# Fitting a minibinder to Naegleria gruberi cofilin

The binder covers a helical face of cofilin from Naegleria gruberi, where nonpolar side chains lie among lysines, along with a neighbouring strand and both ends of the chain. All structures and binding outcomes here are computed, with nothing measured.

Target sequence: MLNCQFDDEIIQTYEEMRMGKGDHKELKFLVLKVEENSVLIDHDLTKLSTLEELTNQLPEKNTRFIIYHLDFEMPSQNTNSQVKEGSRTKMMFITWCPNETNVKEKFQVAAIVKTVKHKLTGLSTTIHCSNRNEIDEKSMIEKCLTFMK

Starting binder, three helices in 75 residues: SKERKERNEKILKELKEFLELLKEFEENGIKSEEQAEKLIKLRNKLDEDVDEEVDISEEFDEKFEKVVEKYLKKQ

In silico complex, binder last:
Amino acid sequence: MLNCQFDDEIIQTYEEMRMGKGDHKELKFLVLKVEENSVLIDHDLTKLSTLEELTNQLPEKNTRFIIYHLDFEMPSQNTNSQVKEGSRTKMMFITWCPNETNVKEKFQVAAIVKTVKHKLTGLSTTIHCSNRNEIDEKSMIEKCLTFMK
Amino acid sequence: SKERKERNEKILKELKEFLELLKEFEENGIKSEEQAEKLIKLRNKLDEDVDEEVDISEEFDEKFEKVVEKYLKKQ
């Protein structure tokens, strides 16, 4: 199988993002790309501000891996009271694998997913996307709520 | 809960289908791009449906990787 080298910068950036510490404590998403057998941070995409901006700029013919800091409010069920208890944070893992990728690339994506999940602890929910419409915050929240039952 | 039971039943059905296909490909190899894409699609579907707190298994990943490596060598 493909053995991809994993840039150490990724692990440091992810931990700061996850823990809310350091230079990347407020990062909303961390975008990774594959170049020649290495998984690297895509700094141009990672620096964008919103999920909508990111989605619009995802390449049409190349894969990306997105770690997204999803914040949402739990639905108010009844009652009272302690309102602050309704907020949740989930570290979503999104693969961008456009329909034009070939089978070899799709297998490479599968191998990288395994490596990412092994190296980056605390990733929650995975979604695999081939169309921009599938990268949708409301849908991600709904999926998280389903898993929390 | 009812929702958890339905999700578990869906996962079991998907897993059964995935493992049956994996066994077939272990024995006979992947013969076409369509077969390869079917296997990938099933794995991705399982990957999305399984809660990250439930680990489906390193064993299945090893078999998947072996089948894939054999196919890619022939390409």

Each candidate edits the reference, the best binder so far, and is compared with it. Edits carry forward only when a candidate becomes the reference.

## The edges of the site

If N44D/D51F is made, the binder is predicted to bind equally well. Binder position 44 rests against target H128 either way. In the loop, F51 turns a glancing contact with target F147 into packing against S124, T125, C144 and F147, yet the added contact brings no net gain.

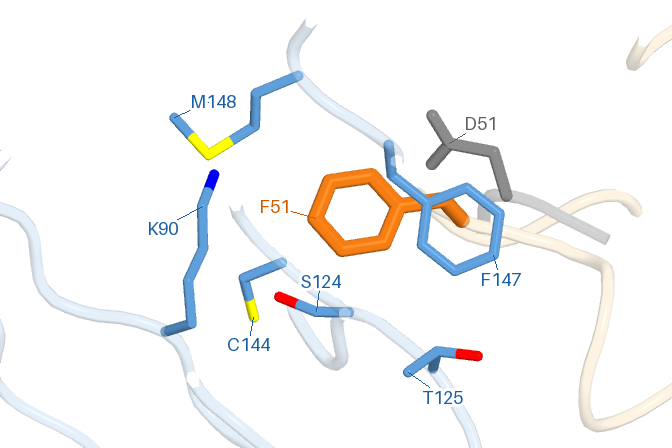
D51F near target S124, T125, C144 and F147, with the old side chain gray, the new one orange and target residues blue. Each close-up shows one of several predicted models, with close polar atoms joined by dashes; the text follows the consensus of the predictions, so the two can differ.

The R7L/E69I variant keeps its predicted affinity. In helix 1, L7 still meets target F147 but cannot make arginine's hydrogen bond to the T146 backbone. In helix 3, I69 trades a hydrogen bond to the backbone of target M1 for packing on F107. Neither bond appears essential.

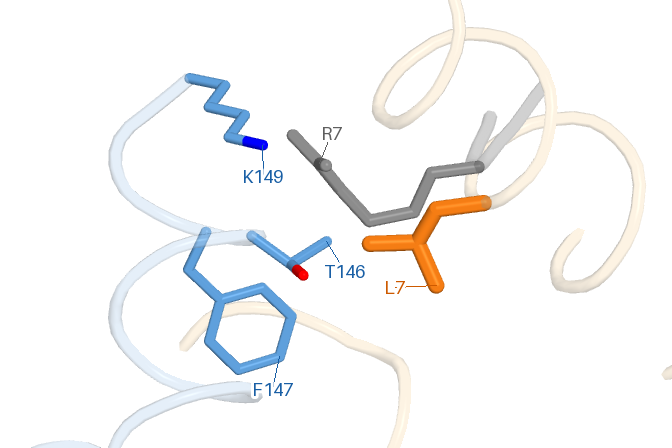
R7L beside target T146, F147 and K149.

The modelled interaction with the E58D/K70R variant benefits, making it the reference. Neither helix 3 position had a steady contact. Now D58 grazes target K114, while R70 stays clear. An acid suits a neighbouring lysine, but so faint a contact does little to explain the gain.

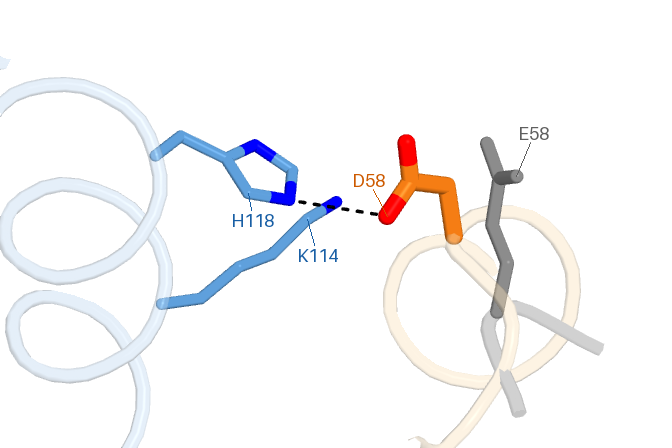
E58D beside target K114 and H118.

## The helical face and adjoining strand

Under D51H/D61S/V68L/L72F, the predicted interaction is essentially unaffected. Binder positions 51, 61 and 68 keep their respective target partners, F147, K114 and F107. F72 adds target V103 to leucine's contacts with K104 and F107, so the larger nonpolar side chains seem to fit without a net benefit.

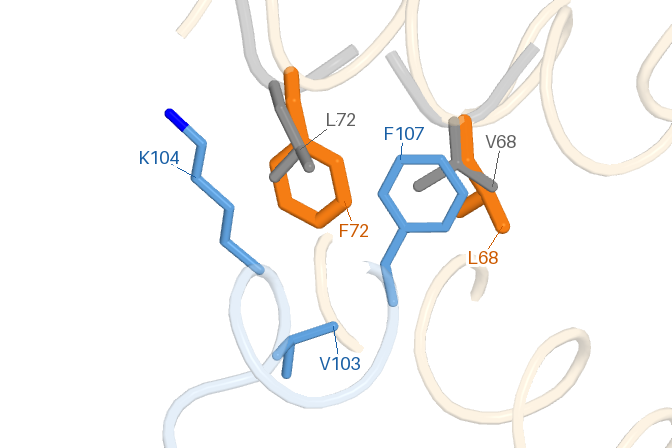
L72F and V68L near target V103, K104 and F107.

If S1Q/E48R/D58N/L72Y is made, the binder is expected to bind far worse. In helix 2, R48 loses packing on target I127 and hydrogen bonds involving H128 and K143. Y72 leaves target K104 and F107 for V103, Q1 has no steady contact, and N58 hydrogen-bonds to K114. Binder K41 also ends up near target K106, suggesting a shifted, less complementary fit.

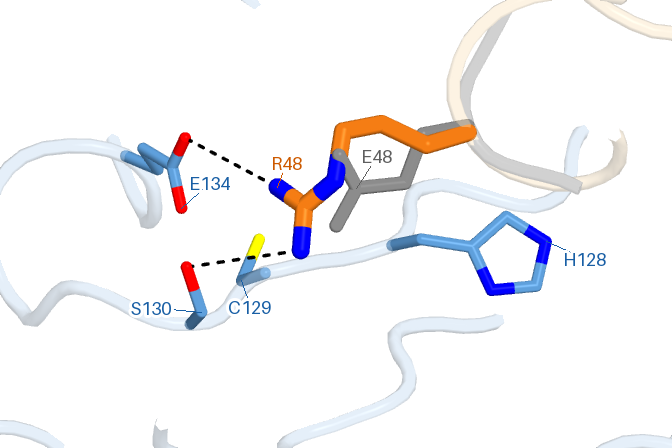
E48R near target H128, C129, S130 and E134, with the old binder laid onto the new pose.

The E65N/L72E variant loses predicted affinity. Binder E65 lay against target L2 and F107, whereas the shorter N65 makes no steady contact. E72 leaves target K104 and puts a charge beside F107. Both edits plausibly weaken the nonpolar cover around that ring.

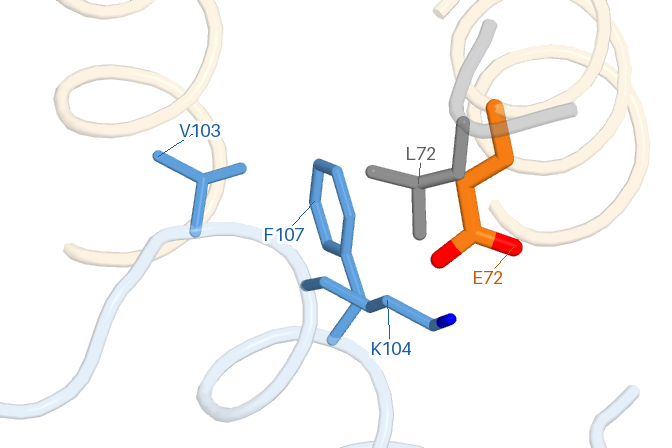
L72E beside target V103, K104 and F107.

The modelled interaction with A36D/D47S/F64Y/E69K suffers greatly, and no reliable binding pose emerges. In the reference, A36 brushes target V103, D47 bonds to K117 and H128, F64 lies on F107 and A110, and E69 meets L2 and F107. Removing a salt bridge or adding polarity near F107 could each be costly, but the causes cannot be separated.

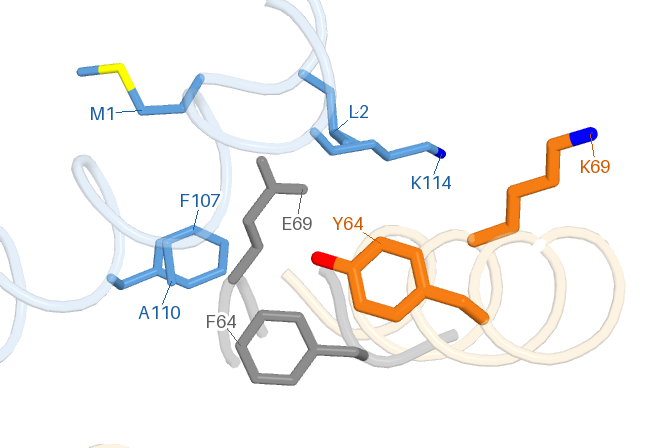
F64Y and E69K near target L2, F107 and A110, with the variant laid onto the earlier design's pose.

Under V50A/E65I, interaction is predicted to be favoured, and this becomes the reference. I65 keeps glutamate's contacts with target L2 and F107 and adds A111, a hydrocarbon patch suited to isoleucine. A50 only skims target F147. Binder D55 and I56 also gain a salt bridge and a backbone hydrogen bond, respectively, to target K114, so the benefit may extend beyond the edited sites.

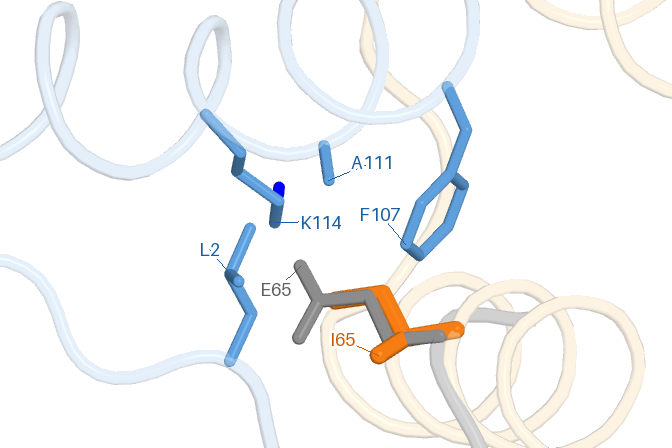
E65I among target L2, F107, A111 and K114.

## Around target F107 and the nearby lysines

If R4Y/E37D/F64D/E69D is made, predicted binding is far worse, with no dependable placement on the target. D64 substitutes a charge for the ring that covered target F107 and A110, a likely penalty. The acids that met target V103 and K106 (E37) and F107 (E69) are also shortened, while R4 had only marginal contacts with the target's tail.

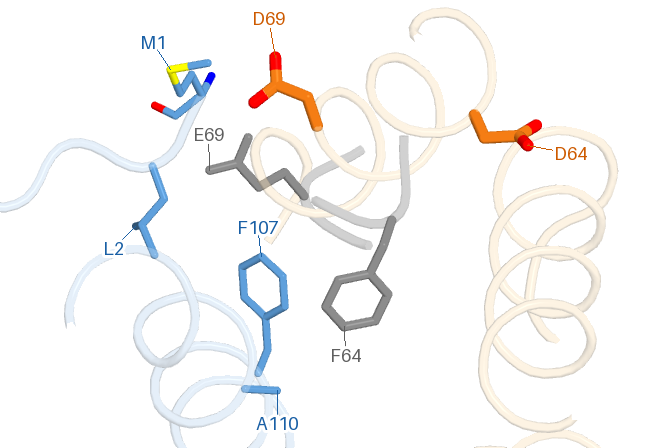
E69D and F64D near target L2, F107 and A110, with the variant laid onto the earlier design's pose.

The F64M/E69L variant loses much of its predicted affinity. L69 still packs against target F107, but M64 hardly reaches it and loses A110. A flexible methionine may be a poor substitute for a broad, rigid ring, although L69 could share the blame.

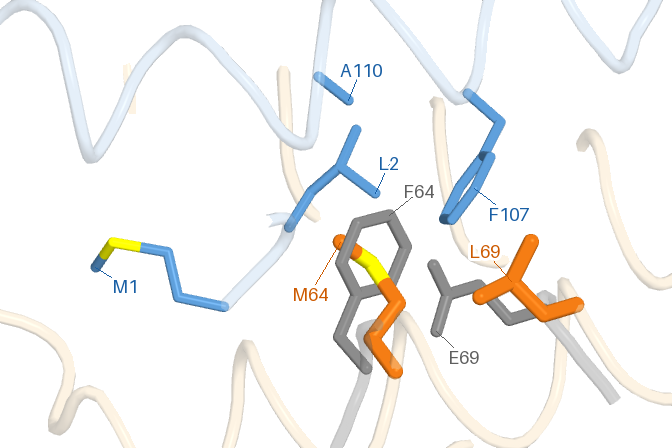
E69L and F64M beside target M1, L2, F107 and A110.

The computed interaction with K16E/R43H/D58E/E69L suffers badly. H43 gains packing on target A110 and K114 and a hydrogen bond to the latter. However, E58 loses aspartate's salt bridge to K114, and L69 slips off target F107. Position 16 stays outside the interface. The new contacts apparently fail to offset the lost ones.

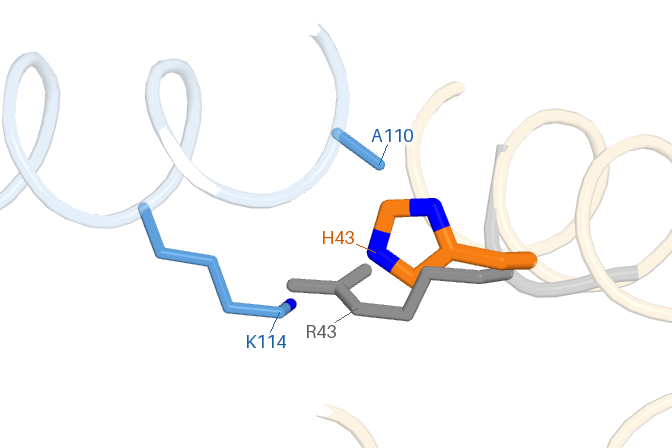
R43H beside target A110 and K114.

Under R4K/K38E/I40E/E48M, interaction is predicted to be strongly disfavoured. M48 retains packing on target I127 and H128 but lacks glutamate's hydrogen bond to the H128 backbone. E40 still meets target K106 and F107, though its charge probably suits the ring less than isoleucine does. Positions 4 and 38 make little or no contact before or after.

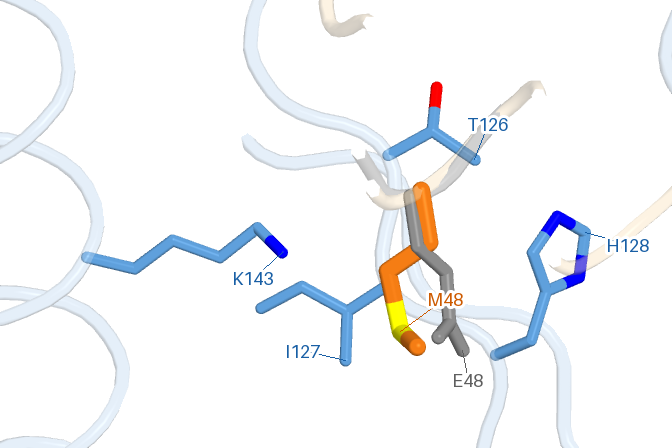
E48M beside target T126, I127, H128 and K143.

If R7H/I40L/E52Q/I65V is made, the binder is expected to bind far worse. V65 keeps target A111 but loses L2 and F107, suggesting that reach matters here. H7 loses the hydrogen bond to target T146, and neutral Q52 gives up a salt bridge to target K90. L40 retains isoleucine's partners, K106 and F107.

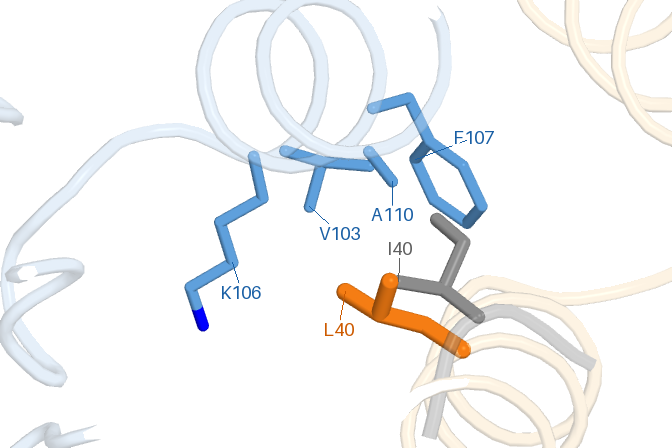
I40L beside target V103, K106, F107 and A110.

The D47Y/D58Y variant loses predicted affinity. D47 had paired with target K117 and hydrogen-bonded to H128, while D58 had paired with K114. Both tyrosines merely brush K114. These basic sites seem to prefer compact acids to bulky, neutral rings.

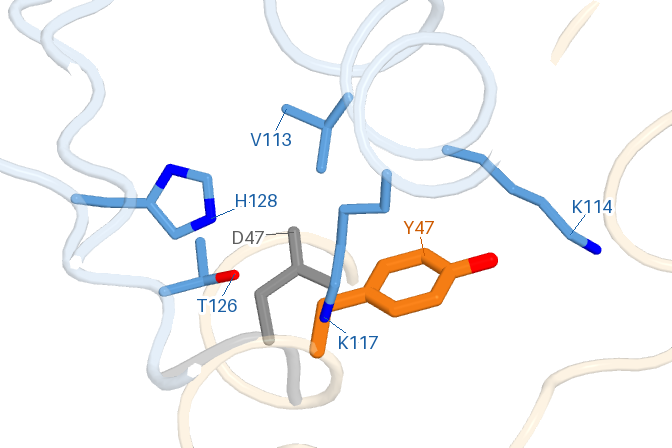
D47Y near target K114, K117, T126 and H128.

## The nonpolar patch and its rim

The modelled interaction with D58E/I65E suffers. E65 keeps target F107 but loses L2 and A111, and E58 no longer forms a salt bridge with K114. Since glutamate has aspartate's charge, geometry probably matters at position 58. Reversing these two earlier edits supports keeping them without showing which matters more.

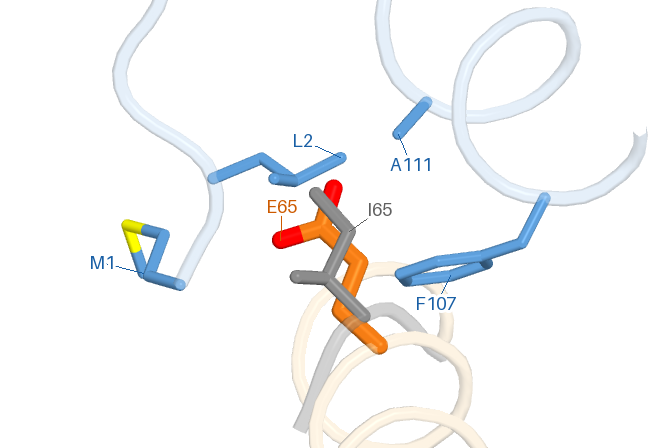
I65E among target M1, L2, F107 and A111.

Under I40R/D61E, the predicted interaction is disfavoured. R40 still packs on target K106 and F107 but brings a positive charge close to the lysine, a plausible source of repulsion. E61 stays against target K114, while binder E33 and E37 lose their packing on target V103.

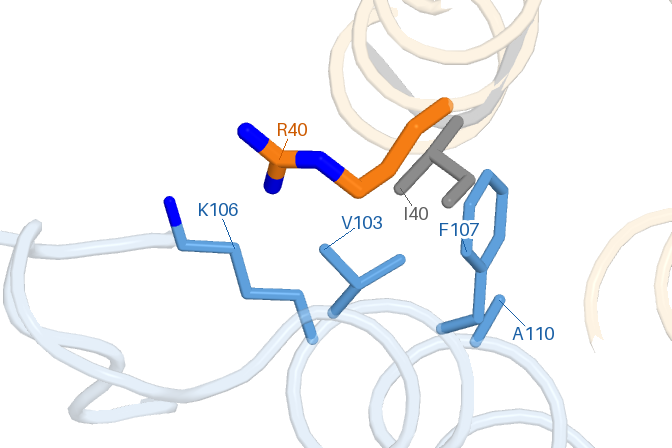
I40R beside target V103, K106, F107 and A110.

If L46V/D51N/F60L/V68L is made, the binder is predicted to bind better, and it becomes the reference. L68 lies on target F107 as valine did, and the other three new residues make no steady target contact. Binder R7 gains packing on target T146 and a hydrogen bond to the K149 backbone. The binder may settle differently, but the contacts give no clear cause, and V68L earlier belonged to a neutral combination.

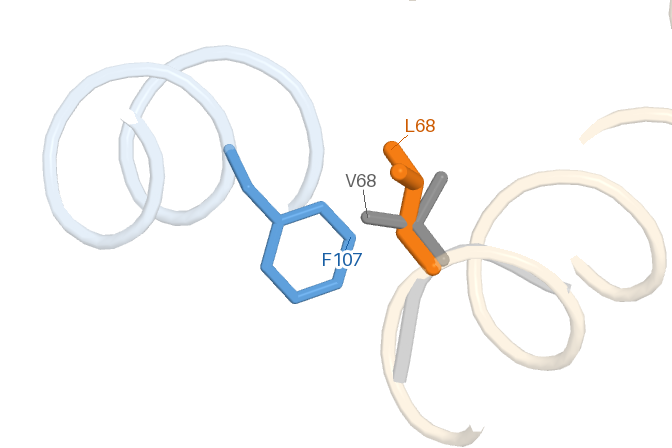
V68L beside target F107.

The A50V/D58E/I65E/L68V variant loses predicted affinity. E58 gives up a salt bridge to target K114 and a hydrogen bond to H118. E65 forms its own bridge to K114 but abandons target M1, L2, F107 and A111, apparently a poor exchange. V68 stays on target F107, and V50 makes only light contacts.

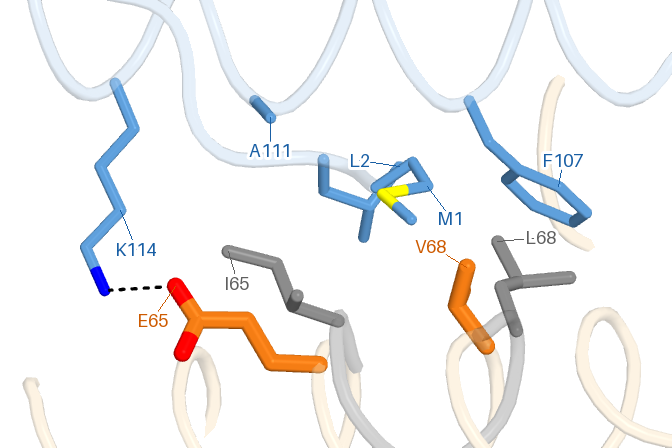
I65E and L68V near target L2, F107, A111 and K114.

## What this surface asks of a binder

The best design carries L46V/V50A/D51N/E58D/F60L/E65I/V68L/K70R and is predicted to bind far better than the start.

Final binder: SKERKERNEKILKELKEFLELLKEFEENGIKSEEQAEKLIKLRNKVDEDANEEVDISDELDEKFIKVLERYLKKQ

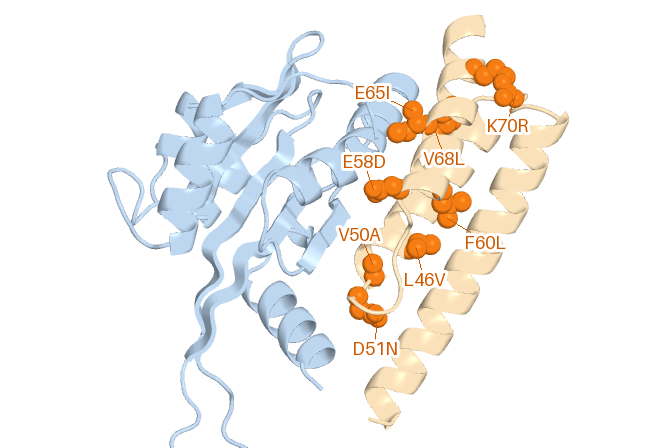
The final complex, with the target pale blue, the binder pale orange and side chains that differ from the start as orange spheres.

The predictions favour a nonpolar cluster around target F107, formed by binder I40, F64, I65, L68 and L72. Phenylalanine at 64 also covers target A110, and isoleucine at 65 spans L2 and A111. Around this cluster they favour well-placed acids: binder E37 for target K106, D47 for K117 and H128, D58 for K114 and H118, and E48 for the H128 backbone. Binder R7 contacts the target's tail but appears more replaceable.

They disfavour charge at binder positions 40, 64 and 72, shorter or polar residues at 65, and loss of the acids at 47 and 48 or lengthening of the one at 58. Extra bulk at 51 or 72 shows no clear benefit. Because every candidate combines edits, each preference for a single position remains an inference.